# Designing a minibinder for ribonuclease HI

How can a small protein grip a surface that mixes greasy side chains, charges and exposed backbone? Covering nonpolar atoms is generally favorable, but polar groups stripped of water need new partners. That is the problem posed by this site on ribonuclease HI from Bacillaceae, an enzyme that cuts the RNA of RNA–DNA hybrids.

Target sequence: MLEIYIDGASAGNPGPAGAGIYMKRGSAMWKESWPLPGMSNHEAEFHACLKALKRAEEEGFRIVSLRSDAKVLVEAVEKRHTKNKQFRPLLEEILHVMDTSFDHVFIKWISSSRNGEADRLAKTAVQQSQKEYKH

Starting minibinder sequence: QVLSEAEIARAVAEGLRRRDPELHERVRREGRLDPERVVARAAGEEPEIERQARALLRDPASRARFAEALLIFADNDDGNEFRSVKRR

Modelled complex:
Amino acid sequence: MLEIYIDGASAGNPGPAGAGIYMKRGSAMWKESWPLPGMSNHEAEFHACLKALKRAEEEGFRIVSLRSDAKVLVEAVEKRHTKNKQFRPLLEEILHVMDTSFDHVFIKWISSSRNGEADRLAKTAVQQSQKEYKH
Amino acid sequence: QVLSEAEIARAVAEGLRRRDPELHERVRREGRLDPERVVARAAGEEPEIERQARALLRDPASRARFAEALLIFADNDDGNEFRSVKRR
Repeated sequence: MLEIYIDGASAGNPGPAGAGIYMKRGSAMWKESWPLPGMSNHEAEFHACLKALKRAEEEGFRIVSLRSDAKVLVEAVEKRHTKNKQFRPLLEEILHVMDTSFDHVFIKWISSSRNGEADRLAKTAVQQSQKEYKH
Repeated sequence: QVLSEAEIARAVAEGLRRRDPELHERVRREGRLDPERVVARAAGEEPEIERQARALLRDPASRARFAEALLIFADNDDGNEFRSVKRR
């Protein structure tokens, strides 16, 4: 079973953004920072989820457990629905990947104090985005 | 009524916590289990759950998926529970 921690961050609303992805199974670990286009913090959370699922698929995992400190993301995924038009296309992609590439996907909310590694990775990605965004 | 693998695993994990809390805690602590023993110790007043769980144990692929789901649901805490979110 692959354990996944995700976090999205933005330096503005919208602003330079990034996704942090921390995955582990036993002693194996993947720590990834993904710069994102300009977007809000909430949009970055959905992008972090989608990227983490695609990375897990690429690594050949079929059973994953997702952890996020963003209630907006966790509730949307649990309900398989969002009222927010900005999140709807991202949620649809997330649900499609979950339904087509995995045998099981589990999710829960965690406090931000339990999500420190993903937070650090997301902030690193924002710093990378800031360099590209400003030239 | 046919339950999903995840629904069966959740019911079995909850049954284990009630019926054999010492084995439940050992599974949580060690992060591994014998799914046949867990089903046997969790079995009780839910014969349909037991029947469907034992059917999952007969096939190696479903046995492996079921064991993984049992580990997830055994790690649940009150008020901070994993949810299965794949449609199937």

The 88-residue binder meets the target with its first and fifth helices and its C-terminal loop. All structures and binding effects here are inferred by computation, not observed in experiments. Each mutant is made from, and compared with, the template, meaning the best design so far.

## E81->I, V85->Y and K86->N

Problem: In the binder's loop, E81 grazes target I107 and K108, V85 nestles among target residues including V77, M98 and V105, and K86 hydrogen-bonds to target backbone. Would these replacements be a predicted gain or loss for binding?

Solution: A loss, so the starting design remains the template. No reliable pose emerges. Tyrosine may be too large for valine's niche, though any of the replacements could be responsible.

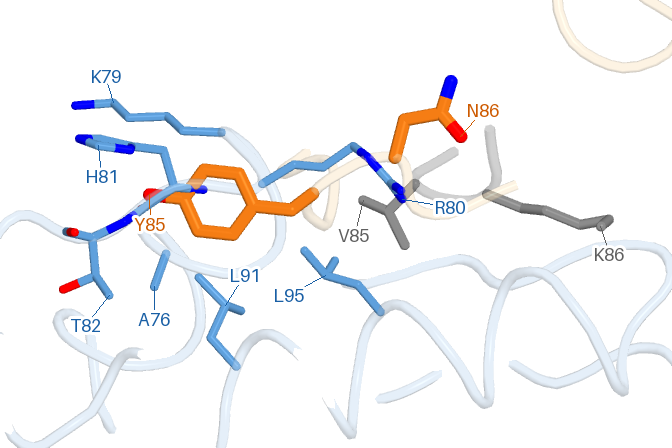
V85->Y and K86->N overlaid on the template's pose near target R80, L91 and L95, with old side chains gray, new ones orange and target residues blue. The close-ups each come from a single predicted structure, whose polar contacts are dashed; the description keeps to bonds found in a majority of the models.

## I72->T, F73->K and F82->D

Problem: Binder I72 and F73 in helix 5, and F82 in the loop, all lie against target F106. Do these replacements bring about stronger predicted binding than the template's?

Solution: No, predicted binding weakens, and the mutant cannot be placed with confidence. Polar and charged side chains probably make a poor cover for the target's aromatic ring.

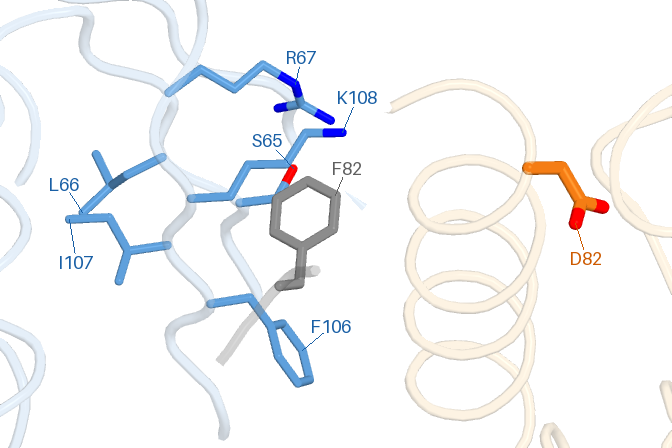
F82->D overlaid on the template's pose, beside target R67, F106 and K108.

## F73->L, N80->S and R87->A

Problem: Binder F73 touches target F106, and binder N80 brushes target K108 and W109. Binder R87, in the loop, rests against target R80 and hydrogen-bonds through its backbone to target D99. These replacements would impair predicted recognition of the target: true?

Solution: Not true; predicted recognition improves greatly, and this mutant becomes the template. L73 and S80 keep their predecessors' contacts, while A87 skims target D103 and H104. Binder D75 gains a salt bridge to target R67, and binder E5 and A69 settle against target H104 and F106, respectively. Relieving repulsion between the arginines is a plausible cause, though it is not tested alone.

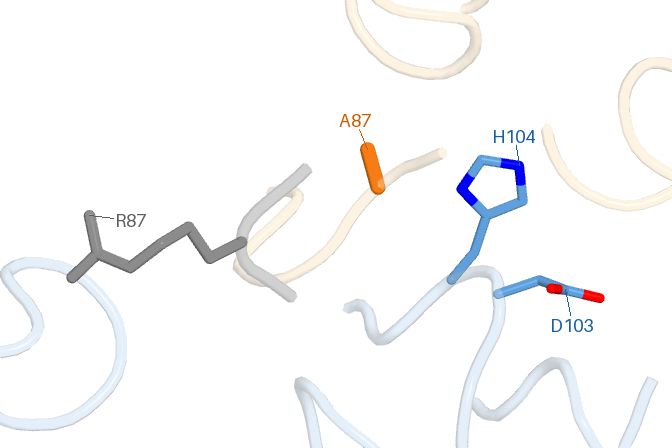
R87->A near target D103 and H104, with the old binder overlaid on the new pose.

## E5->H, D78->M and R83->V

Problem: Binder E5, in helix 1, hydrogen-bonds to target H104. In the binder's loop, D78 forms salt bridges with target K108 and R114, while R83 touches target E78 and pairs backbones with target I107. Is the predicted effect on affinity positive, negative or null?

Solution: Strongly negative, with no dependable pose. Removing charges that complement the target may explain this.

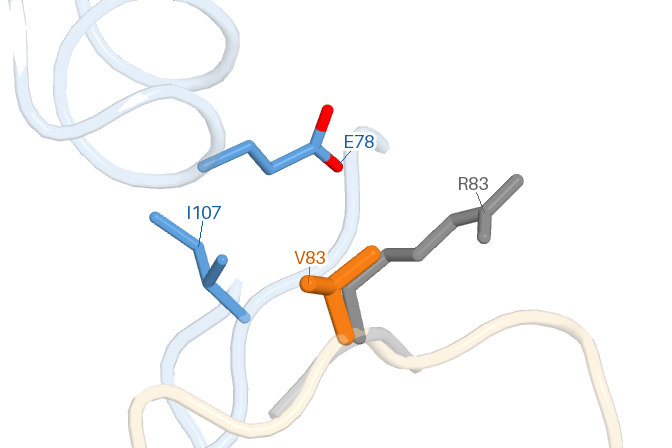
R83->V beside target E78 and I107.

## Q52->E

Problem: Binder Q52, in helix 4, has no lasting contact with the target. What is the net effect on predicted binding of making it glutamate?

Solution: A large net loss, and the pose becomes uncertain. Interface contacts do not explain the result.

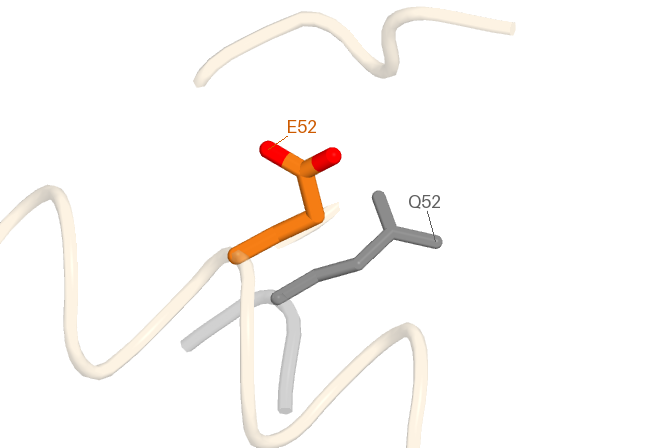
Q52->E, with no target residue near enough to draw.

## S80->G and F82->W

Problem: Binder S80 lightly touches target K108 and W109, while binder F82 fits against target S65, R67 and F106 through K108. Would these replacements be a gain or a loss for modelled binding?

Solution: A large loss, without a trustworthy pose. Tryptophan may overfill the space, or glycine may make the loop too flexible.

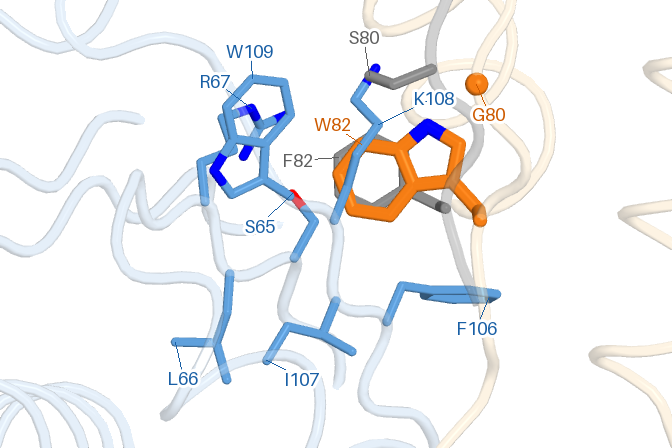
F82->W and S80->G near target R67, F106, K108 and W109.

## D75->Y and K86->M

Problem: In the binder's loop, D75 pairs with the charges of target R67 and K108. Binder K86 lies along target M98, D99 and V105 and hydrogen-bonds to target backbone. Do these replacements strengthen predicted binding?

Solution: No, it weakens sharply, and no convincing complex appears. Tyrosine cannot form salt bridges, and methionine lacks lysine's hydrogen-bonding amine, so either could be costly.

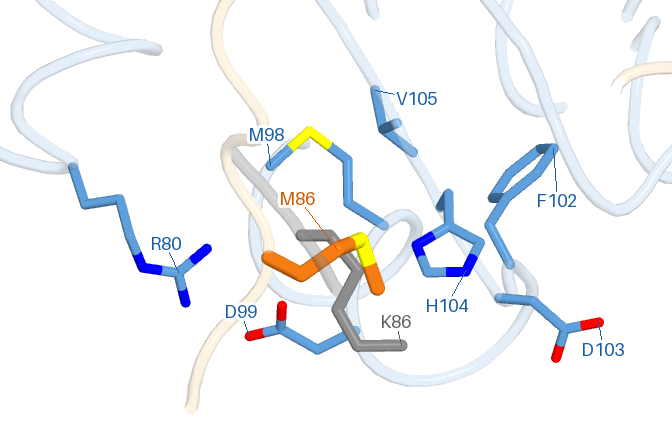
K86->M near target M98, D99, F102 and V105.

## D78->E and F82->V

Problem: Binder D78 pairs with target K108 and R114, and binder F82 covers the strands around target S65 and F106. These replacements would impair modelled recognition: true?

Solution: True, and severely, leaving the pose unresolved. Charge and nonpolar character are preserved, so shape may be the issue: valine covers less surface, and glutamate holds its charge farther out.

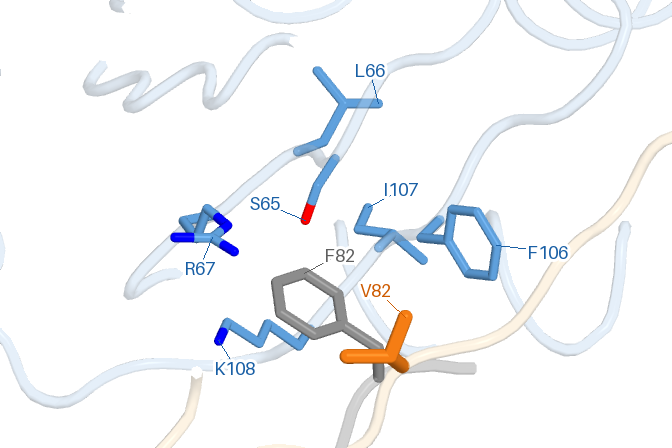
F82->V beside target S65, R67, F106 and K108.

## E14->Q

Problem: Binder E14, in helix 1, makes no persistent target contact. Is the effect of neutralizing it on computed affinity positive, negative or null?

Solution: Strongly negative. The mutant has no reliable placement, and the contacts offer no explanation.

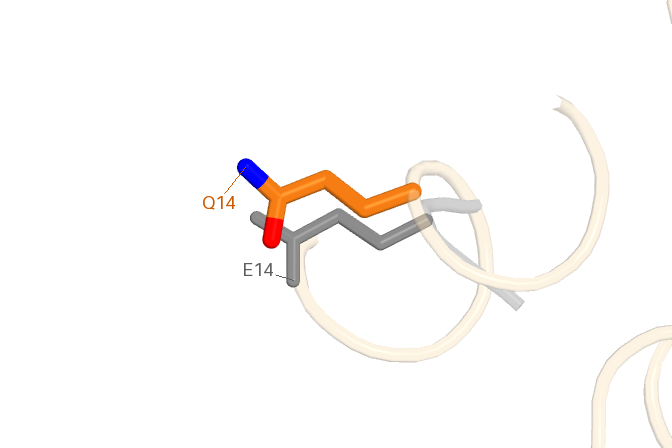
E14->Q, with no target residue within drawing distance.

## L73->Y, S80->N and A87->R

Problem: Binder L73 touches target F106, S80 grazes target K108 and W109, and A87 skims target D103 and H104. What is this mutant's net effect on predicted binding?

Solution: A large net loss. Y73 still meets target F106, and N80 hydrogen-bonds to the backbone of target W109. However, R87 again sits beside target R80, and binder D78 loses its salt bridge to target K108. Renewed repulsion is a likely contributor, though tyrosine may also hurt.

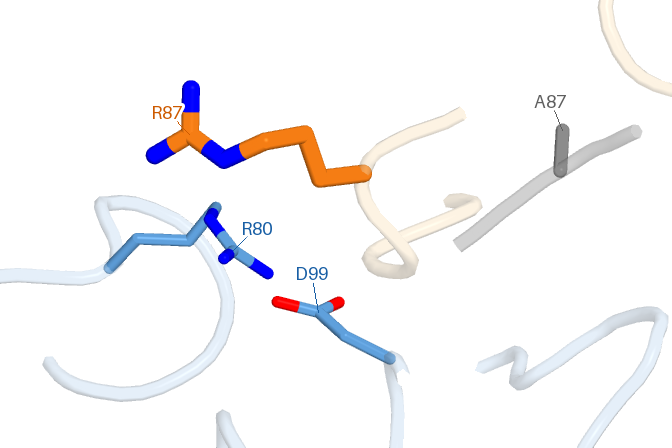
A87->R near target R80 and D99, with the old binder overlaid on the new pose.

## R65->V and D75->Y

Problem: Binder R65, in helix 5, stretches across target I63, D103 and H104, and binder D75 bridges to target R67 and K108. Would these replacements be a gain or a loss for predicted binding?

Solution: A large loss, with no settled pose. Both mutants carrying D75->Y fare badly, suggesting that the acid matters, but neither isolates it.

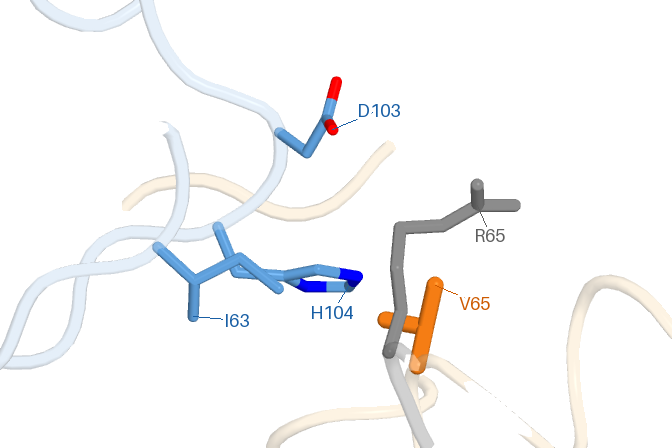
R65->V beside target I63, D103 and H104.

## S80->N

Problem: Binder S80 makes only glancing contact with target K108 and W109. Does restoring asparagine alone bring about stronger predicted binding?

Solution: Yes, stronger binding is predicted, and this mutant becomes the template. N80 touches the same residues just as lightly, so contacts do not explain the gain. The result suggests that the earlier loss involving S80->N comes from L73->Y, A87->R or both.

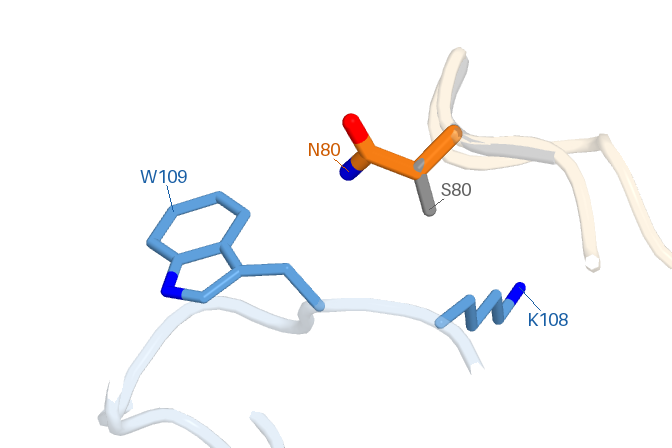
S80->N near target K108 and W109.

## I72->L

Problem: Binder I72 presses against target M1, S65 and F106. Exchanging it for its isomer would impair predicted recognition: true?

Solution: True; predicted recognition suffers greatly, and no credible pose remains. Since leucine has the same size and similar greasiness, the fit probably depends on where the side chain branches.

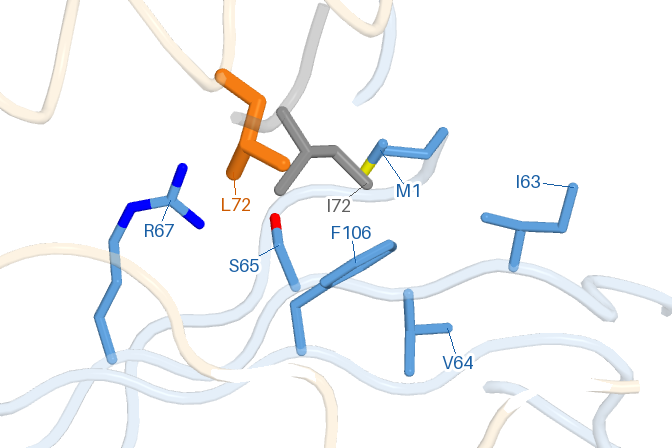
I72->L among target M1, I63, S65 and F106.

## R65->F

Problem: Binder R65 lies against target I63, D103 and H104. Is phenylalanine's effect on predicted affinity positive, negative or null?

Solution: Strongly negative. F65 reaches target I63 and H104 but not D103, and binder A6 and A69 lose contact with target F106. A long, positive side chain may better suit a patch that includes an acid.

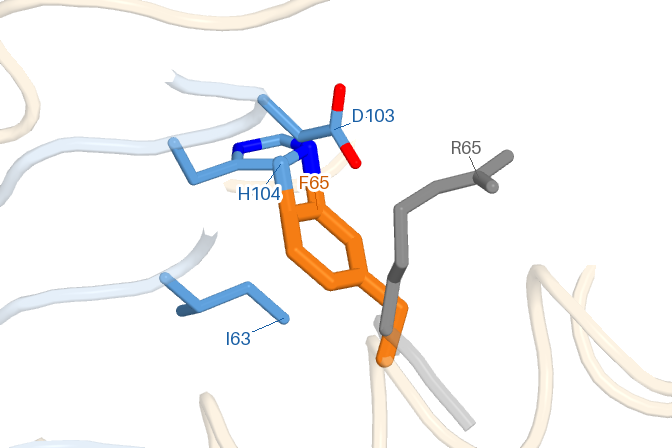
R65->F beside target I63, D103 and H104.

## A6->P and A69->M

Problem: Binder A6, in helix 1, and A69, in helix 5, both touch target F106. What is the net effect of these replacements on predicted binding?

Solution: A net gain, making this mutant the template. P6 rests on target H104, and M69 spans target H104 and F106. Fuller coverage of this strand may outweigh the contacts that binder K86 loses and the new proximity of binder D75 to the like-charged target E3. Neither replacement can be credited alone.

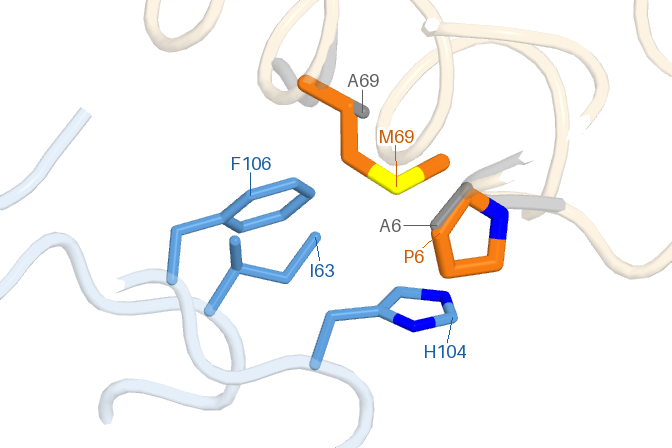
A69->M and A6->P near target I63, H104 and F106.

## L71->G and L73->K

Problem: In binder helix 5, L71 brushes target M1 and L73 leans on target F106. Would these replacements be a gain or a loss for computed binding?

Solution: A large loss, with no dependable pose. Glycine may loosen the helix, while lysine brings charge to a nonpolar contact.

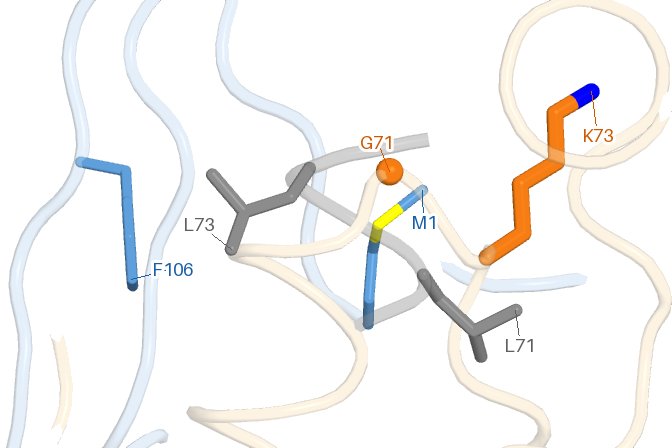
L73->K and L71->G overlaid on the template's pose near target M1 and F106.

## I8->V, M69->A and L73->F

Problem: Binder I8, in helix 1, has no stable target contact. Binder M69 covers target H104 and F106, and binder L73 also meets that phenylalanine. Do these replacements strengthen predicted binding?

Solution: No, it weakens greatly. V8 stays off the interface, F73 keeps contact with target F106, and A69 scarcely reaches it. Binder D75 also loses its bonds to target K108. Reduced coverage at position 69 is one plausible cause among the three changes.

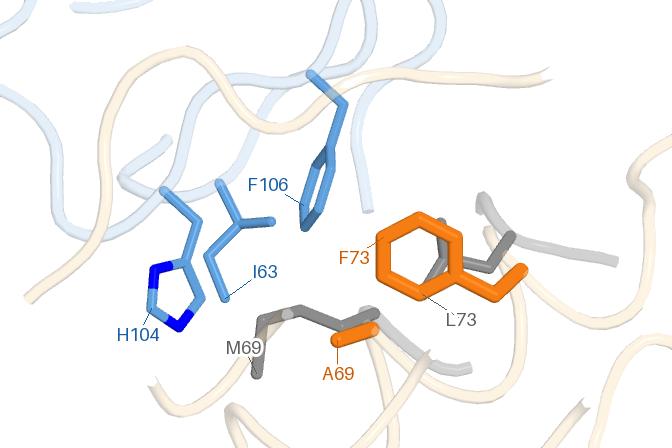
M69->A and L73->F near target I63, H104 and F106.

## V85->N, A87->F and R88->M

Problem: Binder V85 sits against target V77, R80 and M98 and pairs backbones with target V105. Binder A87 grazes target R80 and D99, while the binder's terminal R88 has no regular partner. These replacements would impair predicted recognition: true?

Solution: True, and by a wide margin. N85 keeps the backbone pairing but loses target V77, F87 finds no lasting contact, and M88 touches target R80. A polar amide may suit valine's largely nonpolar niche poorly, though its effect is not isolated.

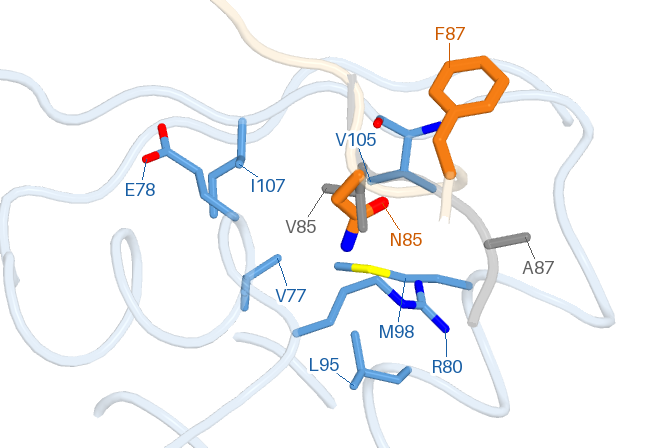
V85->N and A87->F with target V77, R80, M98 and V105.

## What this target wants from a binder

The best design overall is the template produced by A6->P and A69->M. It also carries F73->L and R87->A, with binder N80 restored. Its interface is modelled with confidence, and its predicted binding is far better than the starting design's.

Final sequence: QVLSEPEIARAVAEGLRRRDPELHERVRREGRLDPERVVARAAGEEPEIERQARALLRDPASRARFAEMLLILADNDDGNEFRSVKAR

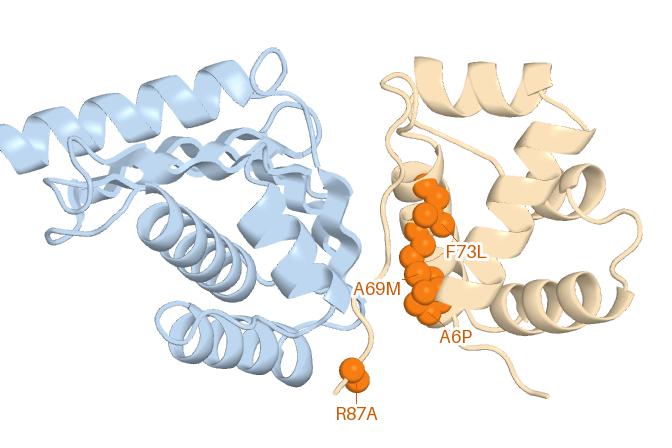
The final complex, with the target pale blue, the binder pale orange and side chains that differ from the start as orange spheres.

The predictions favor a closely fitted nonpolar cover over target F106, supplied by binder M69, I72, L73 and F82. Isoleucine at 72 has direct support, while the others are inferred from combined replacements. Nearby, binder E5 and P6 meet target H104, and arginine is preferred to phenylalanine at binder position 65.

In the binder's loop, the predictions favor aspartates at 75 and 78 facing target R67, K108 and R114, asparagine over serine at 80, and a compact nonpolar residue at 85. Binder R83 and V85 hold the target's strand through backbone hydrogen bonds.

They argue against a positive charge at binder position 87 beside target R80, polar groups in the cover over target F106, and resizing binder F82. Even mild replacements away from the interface, as at binder E14 and Q52, can carry a large predicted cost.